Side chains at the interface of a minibinder and a DUF5615 protein

The target is a bacterial protein containing a DUF5615 domain. Its binding site spans the end of a helix, the following loop, a short strand and the tail of the chain shown.

Target sequence: MIKLLADENFDNTIIRGLLRRQPNIDIIRVQDTELSGANDPTVLAWAAKENRILLTHDVATITRYAYERIAKEQAMPGVIEVVSGSQVGRVIEDILMLLECSFDGELADQIYYLPLP

Starting minibinder, 89 residues: MSDKEKVKEFFKKRIRELPKDPSKSQVEKVFIDFAKENPDLRDSFQRNLKEFMAVVREELRGLGLSKVEANKHAVYGYRAFLKYVAENQ

This is the structural model for those sequences.
Amino acid sequence: MIKLLADENFDNTIIRGLLRRQPNIDIIRVQDTELSGANDPTVLAWAAKENRILLTHDVATITRYAYERIAKEQAMPGVIEVVSGSQVGRVIEDILMLLECSFDGELADQIYYLPLP
Amino acid sequence: MSDKEKVKEFFKKRIRELPKDPSKSQVEKVFIDFAKENPDLRDSFQRNLKEFMAVVREELRGLGLSKVEANKHAVYGYRAFLKYVAENQ
């Protein structure tokens, strides 16, 4: 089962909507872990250690660090980038489809931008 | 052949018949045709979705798509399948 980590500023409405649709989703928030306040490279390293795909609104800095991990052959379980201001319902559906369609590990080294076209 | 084998054979054959670097709509058509031609296999497909999507992605990568593009095309295909089934009750 794919596991998720929500970046500290990730929209909590999306998290609630995901859990309402699929109560069994394994999702935790950075602020609820030892990572609260950690910088992006530390968050990505922790996500890799815990085999969690990172949900974030940060399309610039997180993306750069994620590609740096891939280039250095460091573990990168996946990143899902959600554009700020996107319609919440579309984003929830797209995340659920990615989870429904994928075994654990199949999104490794990949960055997805939501909503999907 | 089992239902799982029938589903795998359908997707392998129809994807391998696509041109290199297939478009979104070409992959969507494969999924729509699956739903049209195999109403009795729709439930098996959805119950074992991850397994079949892995097959689809592998075949698409064999046609030149990257990991990300193959997965996006497979997801678009599944979305098209769901839409077709909903509209053709």

Binder helix 3 lies against target Glu100, Cys101 and the loop bearing Ser102, Phe103 and Glu106. Binder helix 4 covers the target helix around Met97, the strand residues Gln110 and Tyr112, and the tail residues Leu116 and Pro117. Throughout, residues numbered 90 or above are the target's, and those with lower numbers are the binder's.

All structures and outcomes here are computed predictions, plausible but untested by experiment. Each step makes one or more substitutions in the incumbent, the best design so far, and is compared with it.

Step 1. Lys50Val, in helix 3, ranks far lower than the starting design. The lysine rests against target Glu100, Ser102 and Phe103, whereas the valine variant cannot be placed reliably on the target. A short, branched side chain may lack the reach or the positive charge suited to this acidic neighborhood. Lys50 stays.

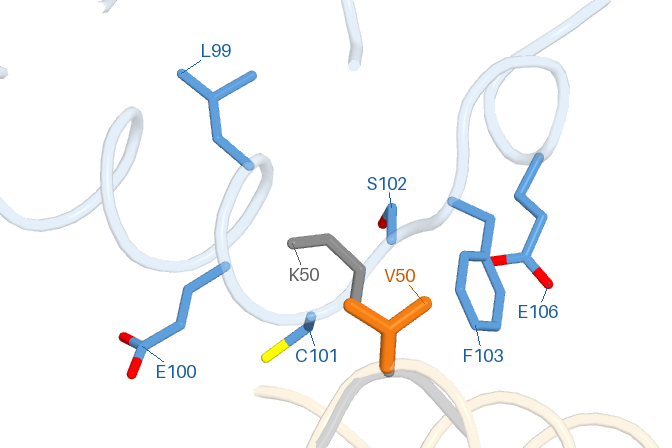
Lys50Val laid onto the earlier design's pose near target Glu100, Ser102 and Phe103, with the old side chain gray, the new one orange and target residues blue. Here and below, any dashes link polar atoms that lie close in one sampled model; the text follows the consensus of the predictions, so the two can differ.

Step 2. Arg79Ile, in helix 4, is predicted to impair binding severely. Arginine lies against target Met97 and hydrogen-bonds to the backbone of Pro117. With isoleucine, no dependable arrangement of the complex emerges, perhaps because the position needs both a long stem and a polar tip. The starting design remains the incumbent.

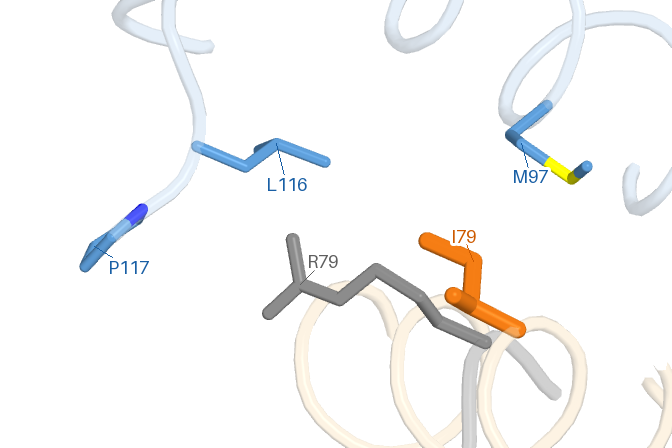
Arg79Ile with target Met97, Leu116 and Pro117.

Step 3. Ala54Ser, in helix 3, ranks higher and is carried forward. Alanine only grazes target Glu106, while serine forms a hydrogen bond with it. The likely benefit is that a hydroxyl gives the nearby carboxylate a partner while adding very little bulk.

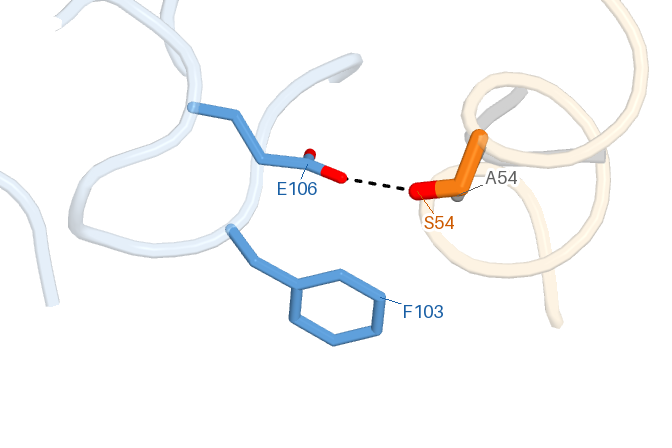
Ala54Ser beside target Phe103 and Glu106.

Step 4. Met53Gly, in helix 3, is expected to hurt greatly and is set aside. Methionine sits against target Cys101, which glycine scarcely reaches, and binder Leu49 and Lys50 also lose contact with that cysteine. New interactions along helix 4, including a salt bridge from Arg79 to target Asp94, do not compensate. Glycine probably leaves a hollow in the interface and may also loosen the helix.

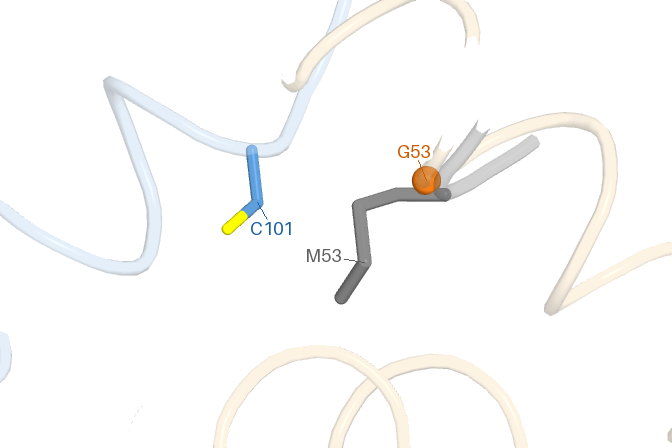
Met53Gly opposite target Cys101.

Step 5. Ser54Gly ranks lower, so serine stays. The hydrogen bond to target Glu106 disappears, and glycine makes no lasting contact in its place. This supports the reading that the hydroxyl is useful, although glycine's flexibility within a helix could contribute to the loss.

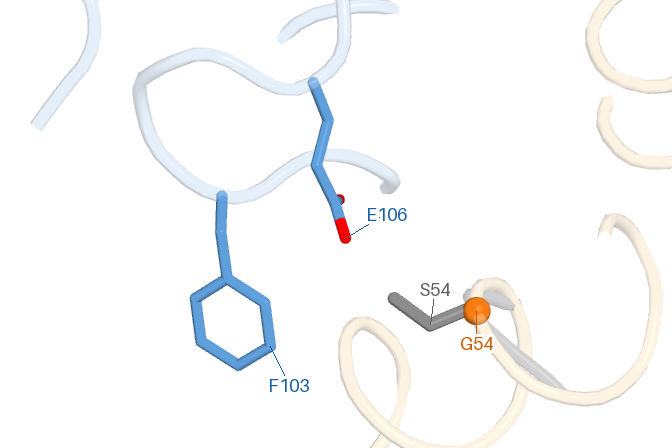
Ser54Gly beside target Phe103 and Glu106.

Step 6. Leu49Tyr+Lys72Gly+Arg79Lys is predicted to impair binding sharply. In the incumbent, Leu49 of helix 3 touches target Glu100 and Cys101, while in helix 4 Lys72 meets Tyr112 and Arg79 lies near Met97. The variant has no trustworthy placement, so its contacts cannot be read. Crowding by tyrosine, a more flexible helix and loss of arginine's broad charged tip are all possible causes. None of the substitutions is kept.

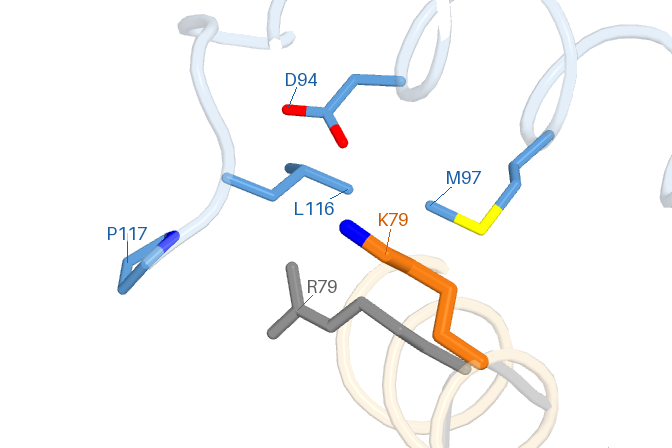
Arg79Lys laid onto the earlier design's pose, with target Asp94, Met97, Leu116 and Pro117.

Step 7. Ile32Val, in helix 2, leaves the ranking essentially unchanged. Neither side chain makes sustained contact with the target, and trimming a little hydrocarbon away from the interface appears to be tolerated. The incumbent keeps Ile32.

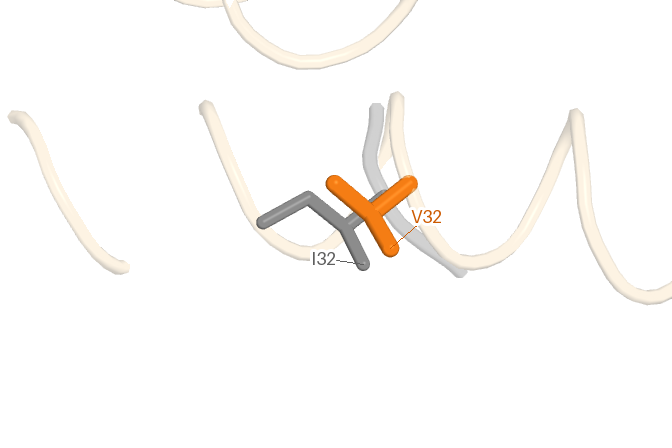
Ile32Val, with no target residue near enough to be drawn.

Step 8. Val75Glu, in helix 4, ranks far lower. Valine nestles among target Met97, Cys101 and Leu116. Glutamate retains only Leu116 from that set and hydrogen-bonds to Tyr112, while binder Asn71 loses its own bond to that tyrosine. Placing a charge in this largely nonpolar patch probably costs more than the new polar contacts return. Val75 stays.

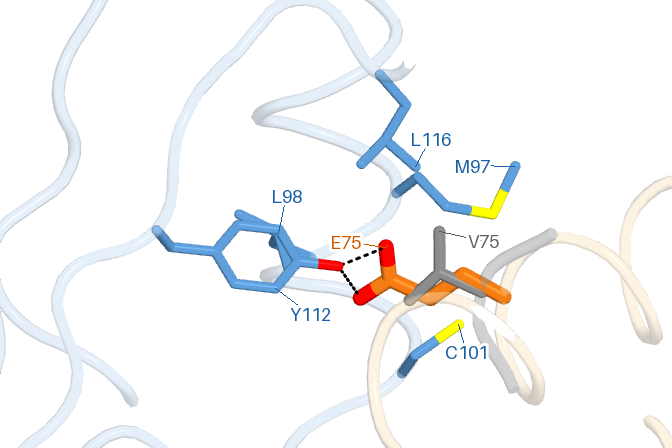
Val75Glu among target Met97, Cys101, Tyr112 and Leu116.

Step 9. Ile32Val+Met53Phe+Lys72Glu is predicted to improve binding, and all three substitutions enter the incumbent. Val32 remains away from the target, and Phe53 takes over methionine's contact with Cys101. Glu72 touches Tyr112, as lysine does, but also reaches Leu116 and Pro117. Nearby, binder Tyr76 gains hydrogen bonds to the backbone of the target's tail, and binder Tyr78 trades Glu100 and Cys101 for Met97. Because Ile32Val alone is neutral, the gain plausibly comes from the aromatic ring, the wider contact at position 72 or both, but the step cannot separate them.

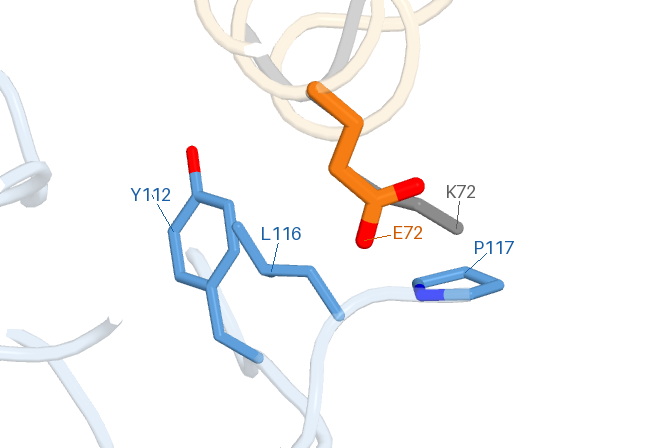
Lys72Glu with target Tyr112, Leu116 and Pro117.

Step 10. Leu49His+Asn71Leu+Glu72Leu is expected to hurt badly and is dropped. His49 hydrogen-bonds to the backbone of target Glu100 but gives up leucine's contact with Cys101. In helix 4, Leu71 still touches Tyr112 but cannot form asparagine's hydrogen bond to it. Leu72 merely brushes Leu116, where glutamate spans strand and tail. A poorer fit around Tyr112 is a reasonable explanation, though no single substitution can be blamed.

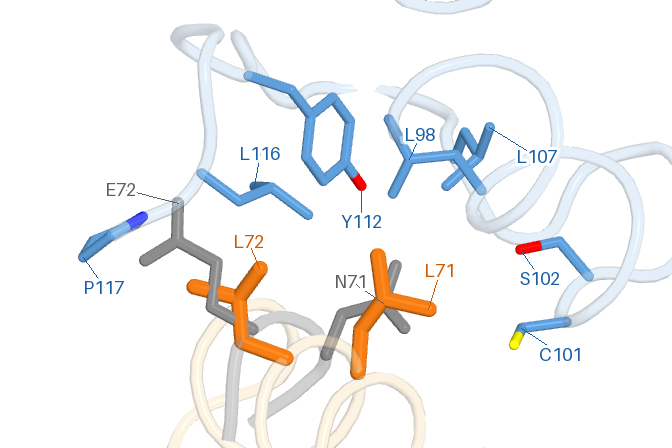
Asn71Leu+Glu72Leu near target Leu107, Tyr112, Leu116 and Pro117.

Step 11. With Leu49Val+Ser54Leu+Glu72Asn, the design ranks lower and the incumbent stands. Val49 preserves the contacts with target Glu100 and Cys101. Leu54 leans on Phe103 and Glu106 without serine's hydrogen bond, and the shorter Asn72 only skims Tyr112 and the tail. Binder Asn71 also loses its bond to Tyr112. The lost hydrogen bonds and reduced reach may both matter.

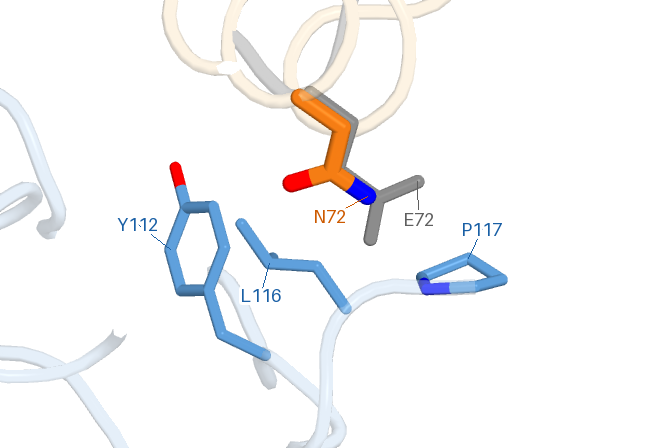
Glu72Asn facing target Tyr112, Leu116 and Pro117.

Step 12. Val75Lys is predicted to impair binding greatly. The incumbent's valine fits against target Met97 and Leu116, while the lysine variant finds no convincing position on the target. Charges of both signs have now fared poorly here, suggesting that the patch suits a compact, nonpolar side chain. Valine is retained.

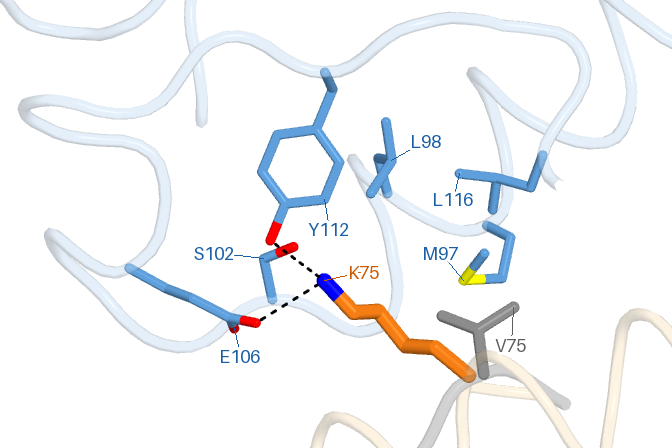
Val75Lys among target Met97, Leu98, Tyr112 and Leu116.

Step 13. Lys24Val, in helix 2, ranks far lower and is not kept. Lysine makes only glancing contact with target Pro117, and valine makes none that persists. So small a change in contacts does not explain so large a drop.

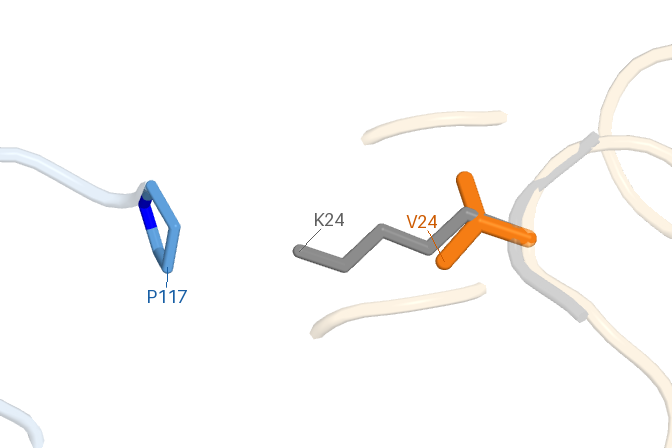
Lys24Val near target Pro117.

Step 14. Phe53Leu is expected to hurt, so phenylalanine stays. Both side chains touch target Cys101, but with leucine, binder Lys50 loses Cys101 and Glu72 loses Tyr112, while Lys67 and Asn71 pick up contacts with the target loop. Leucine may fill the space less fully than the ring, letting the binder settle differently. That would agree with the heavier penalty for glycine here.

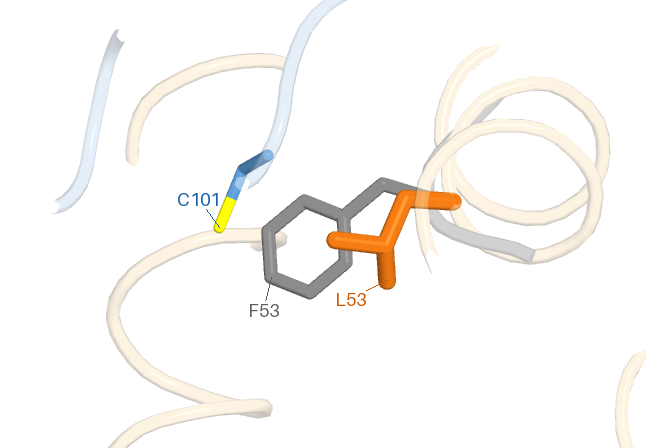
Phe53Leu opposite target Cys101.

Step 15. Lys67Thr, in helix 4, ranks lower, and Lys67 is retained. Either residue lies against target Gln110, and the variant even gains a hydrogen bond from binder Lys24 to the Pro117 backbone. The contacts leave the result unexplained, although threonine's weaker preference for helices is one possibility.

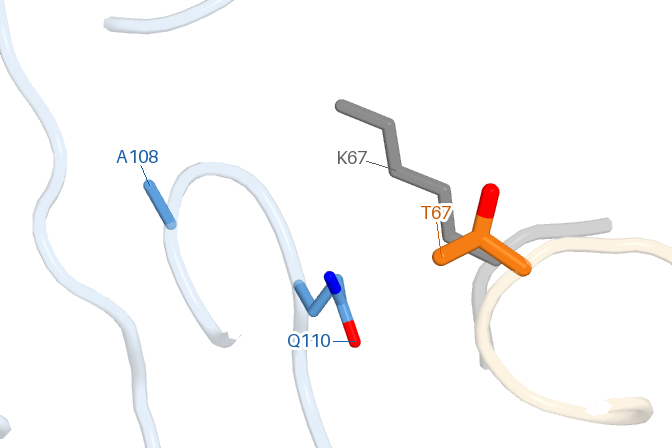
Lys67Thr beside target Ala108 and Gln110.

Step 16. For Lys50Phe, the prediction is severely impaired binding. The incumbent's lysine runs along the target from Glu100 through Phe103, but with phenylalanine the binder's placement becomes uncertain. A large ring evidently serves no more as a replacement than the small valine does, even with an aromatic target residue nearby. The incumbent is unchanged.

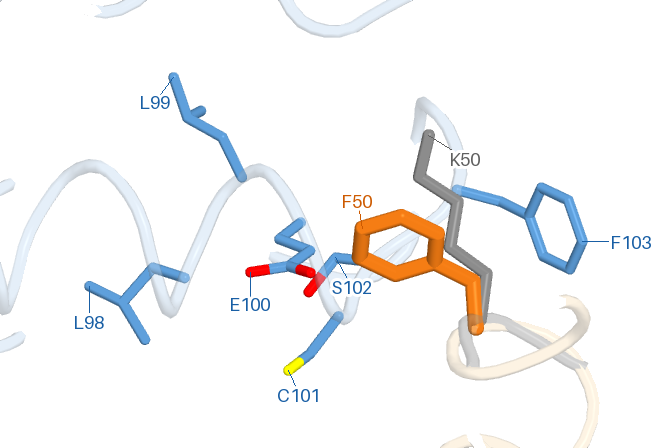
Lys50Phe laid onto the earlier design's pose, with target Glu100, Cys101, Ser102 and Phe103.

Step 17. Arg57Asn, in helix 3, ranks far lower and is discarded. Arginine hydrogen-bonds to the backbone of target Cys101 and forms a salt bridge with Glu106, whereas asparagine has no consistent target partner. It is probably too short to span the gap, and it has no charge to pair with the glutamate.

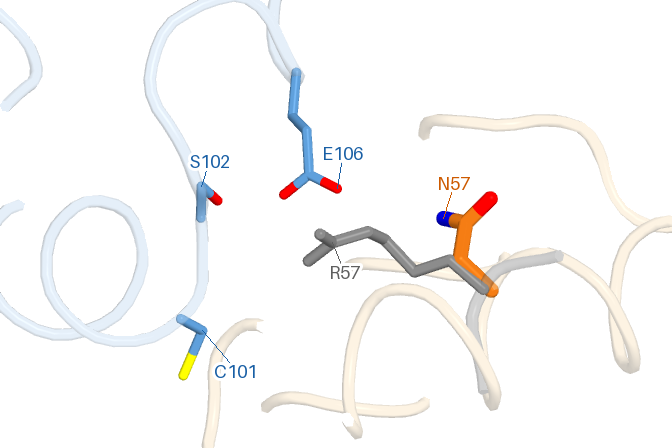
Arg57Asn with target Cys101, Ser102 and Glu106.

Step 18. Lys50Met is expected to hurt greatly. In place of lysine's contacts with target Glu100 through Phe103, there is again no reliably modelled complex. Methionine is nearly as long as lysine and also flexible, so reach alone seems insufficient. Taken with valine and phenylalanine, this points to the charged amino group as the likely requirement. Lys50 stays.

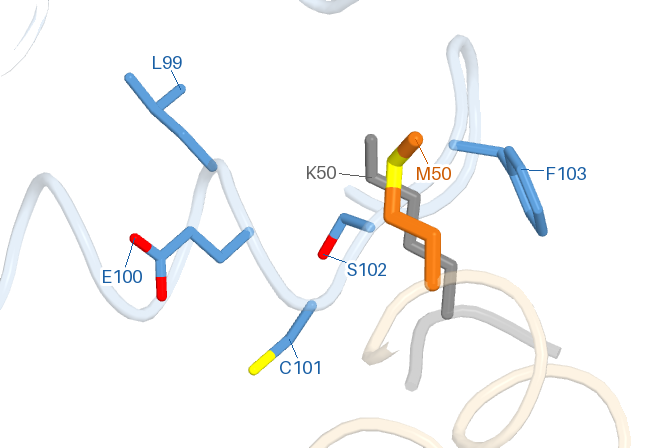
Lys50Met near target Glu100, Cys101, Ser102 and Phe103.

Step 19. Tyr76Ala, in helix 4, ranks higher and is carried forward. Tyrosine lies against target Leu116 and Pro117 and hydrogen-bonds to their backbone, while alanine makes no lasting target contact. Elsewhere, however, binder Lys24 gains a hydrogen bond to the Pro117 backbone, and Arg79 settles against Met97. Removing the ring may give these residues room to approach. A side chain that makes contacts can still be worth replacing.

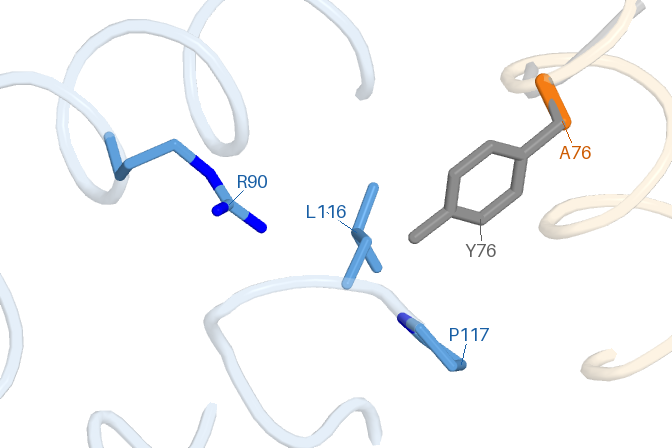
Tyr76Ala with target Arg90, Leu116 and Pro117.

The best design overall is the incumbent after step 19. It carries Ile32Val+Met53Phe+Ala54Ser+Lys72Glu+Tyr76Ala and ranks far higher than the start, with a confidently predicted interface.

Final sequence: MSDKEKVKEFFKKRIRELPKDPSKSQVEKVFVDFAKENPDLRDSFQRNLKEFFSVVREELRGLGLSKVEANEHAVAGYRAFLKYVAENQ

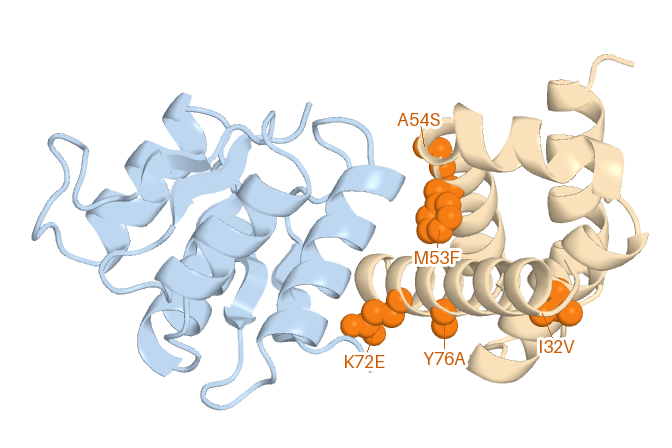
The whole final complex, with the target pale blue, the binder pale orange and the side chains that differ from the start as orange spheres.

On binder helix 3, the predictions favor a large nonpolar side chain at position 53, such as phenylalanine, over target Cys101, with polar residues on either side. These are Lys50 along Glu100 through Phe103, a small hydrogen-bond donor at 54 for Glu106, and Arg57 linking Glu106 with the Cys101 backbone. Leu49 adds contact at the end of the target helix.

On helix 4, they favor compact, nonpolar Val75 against Met97 and Leu116, and long, charged Arg79 reaching past Met97 to Asp94. Lys67 and Val68 cover the target strand, Asn71 hydrogen-bonds to Tyr112, and Glu72 spans strand and tail, though positions 49, 71 and 72 are varied only in combinations and 68 not at all. Near the target's tail, alanine is preferred to tyrosine at 76, and lysine to valine at 24 in helix 2.

The predictions argue against nonpolar replacements for Lys24, Lys50 or Arg79, a charge at 75, glycine at 53 or 54, threonine at 67, and a short, neutral side chain in place of Arg57.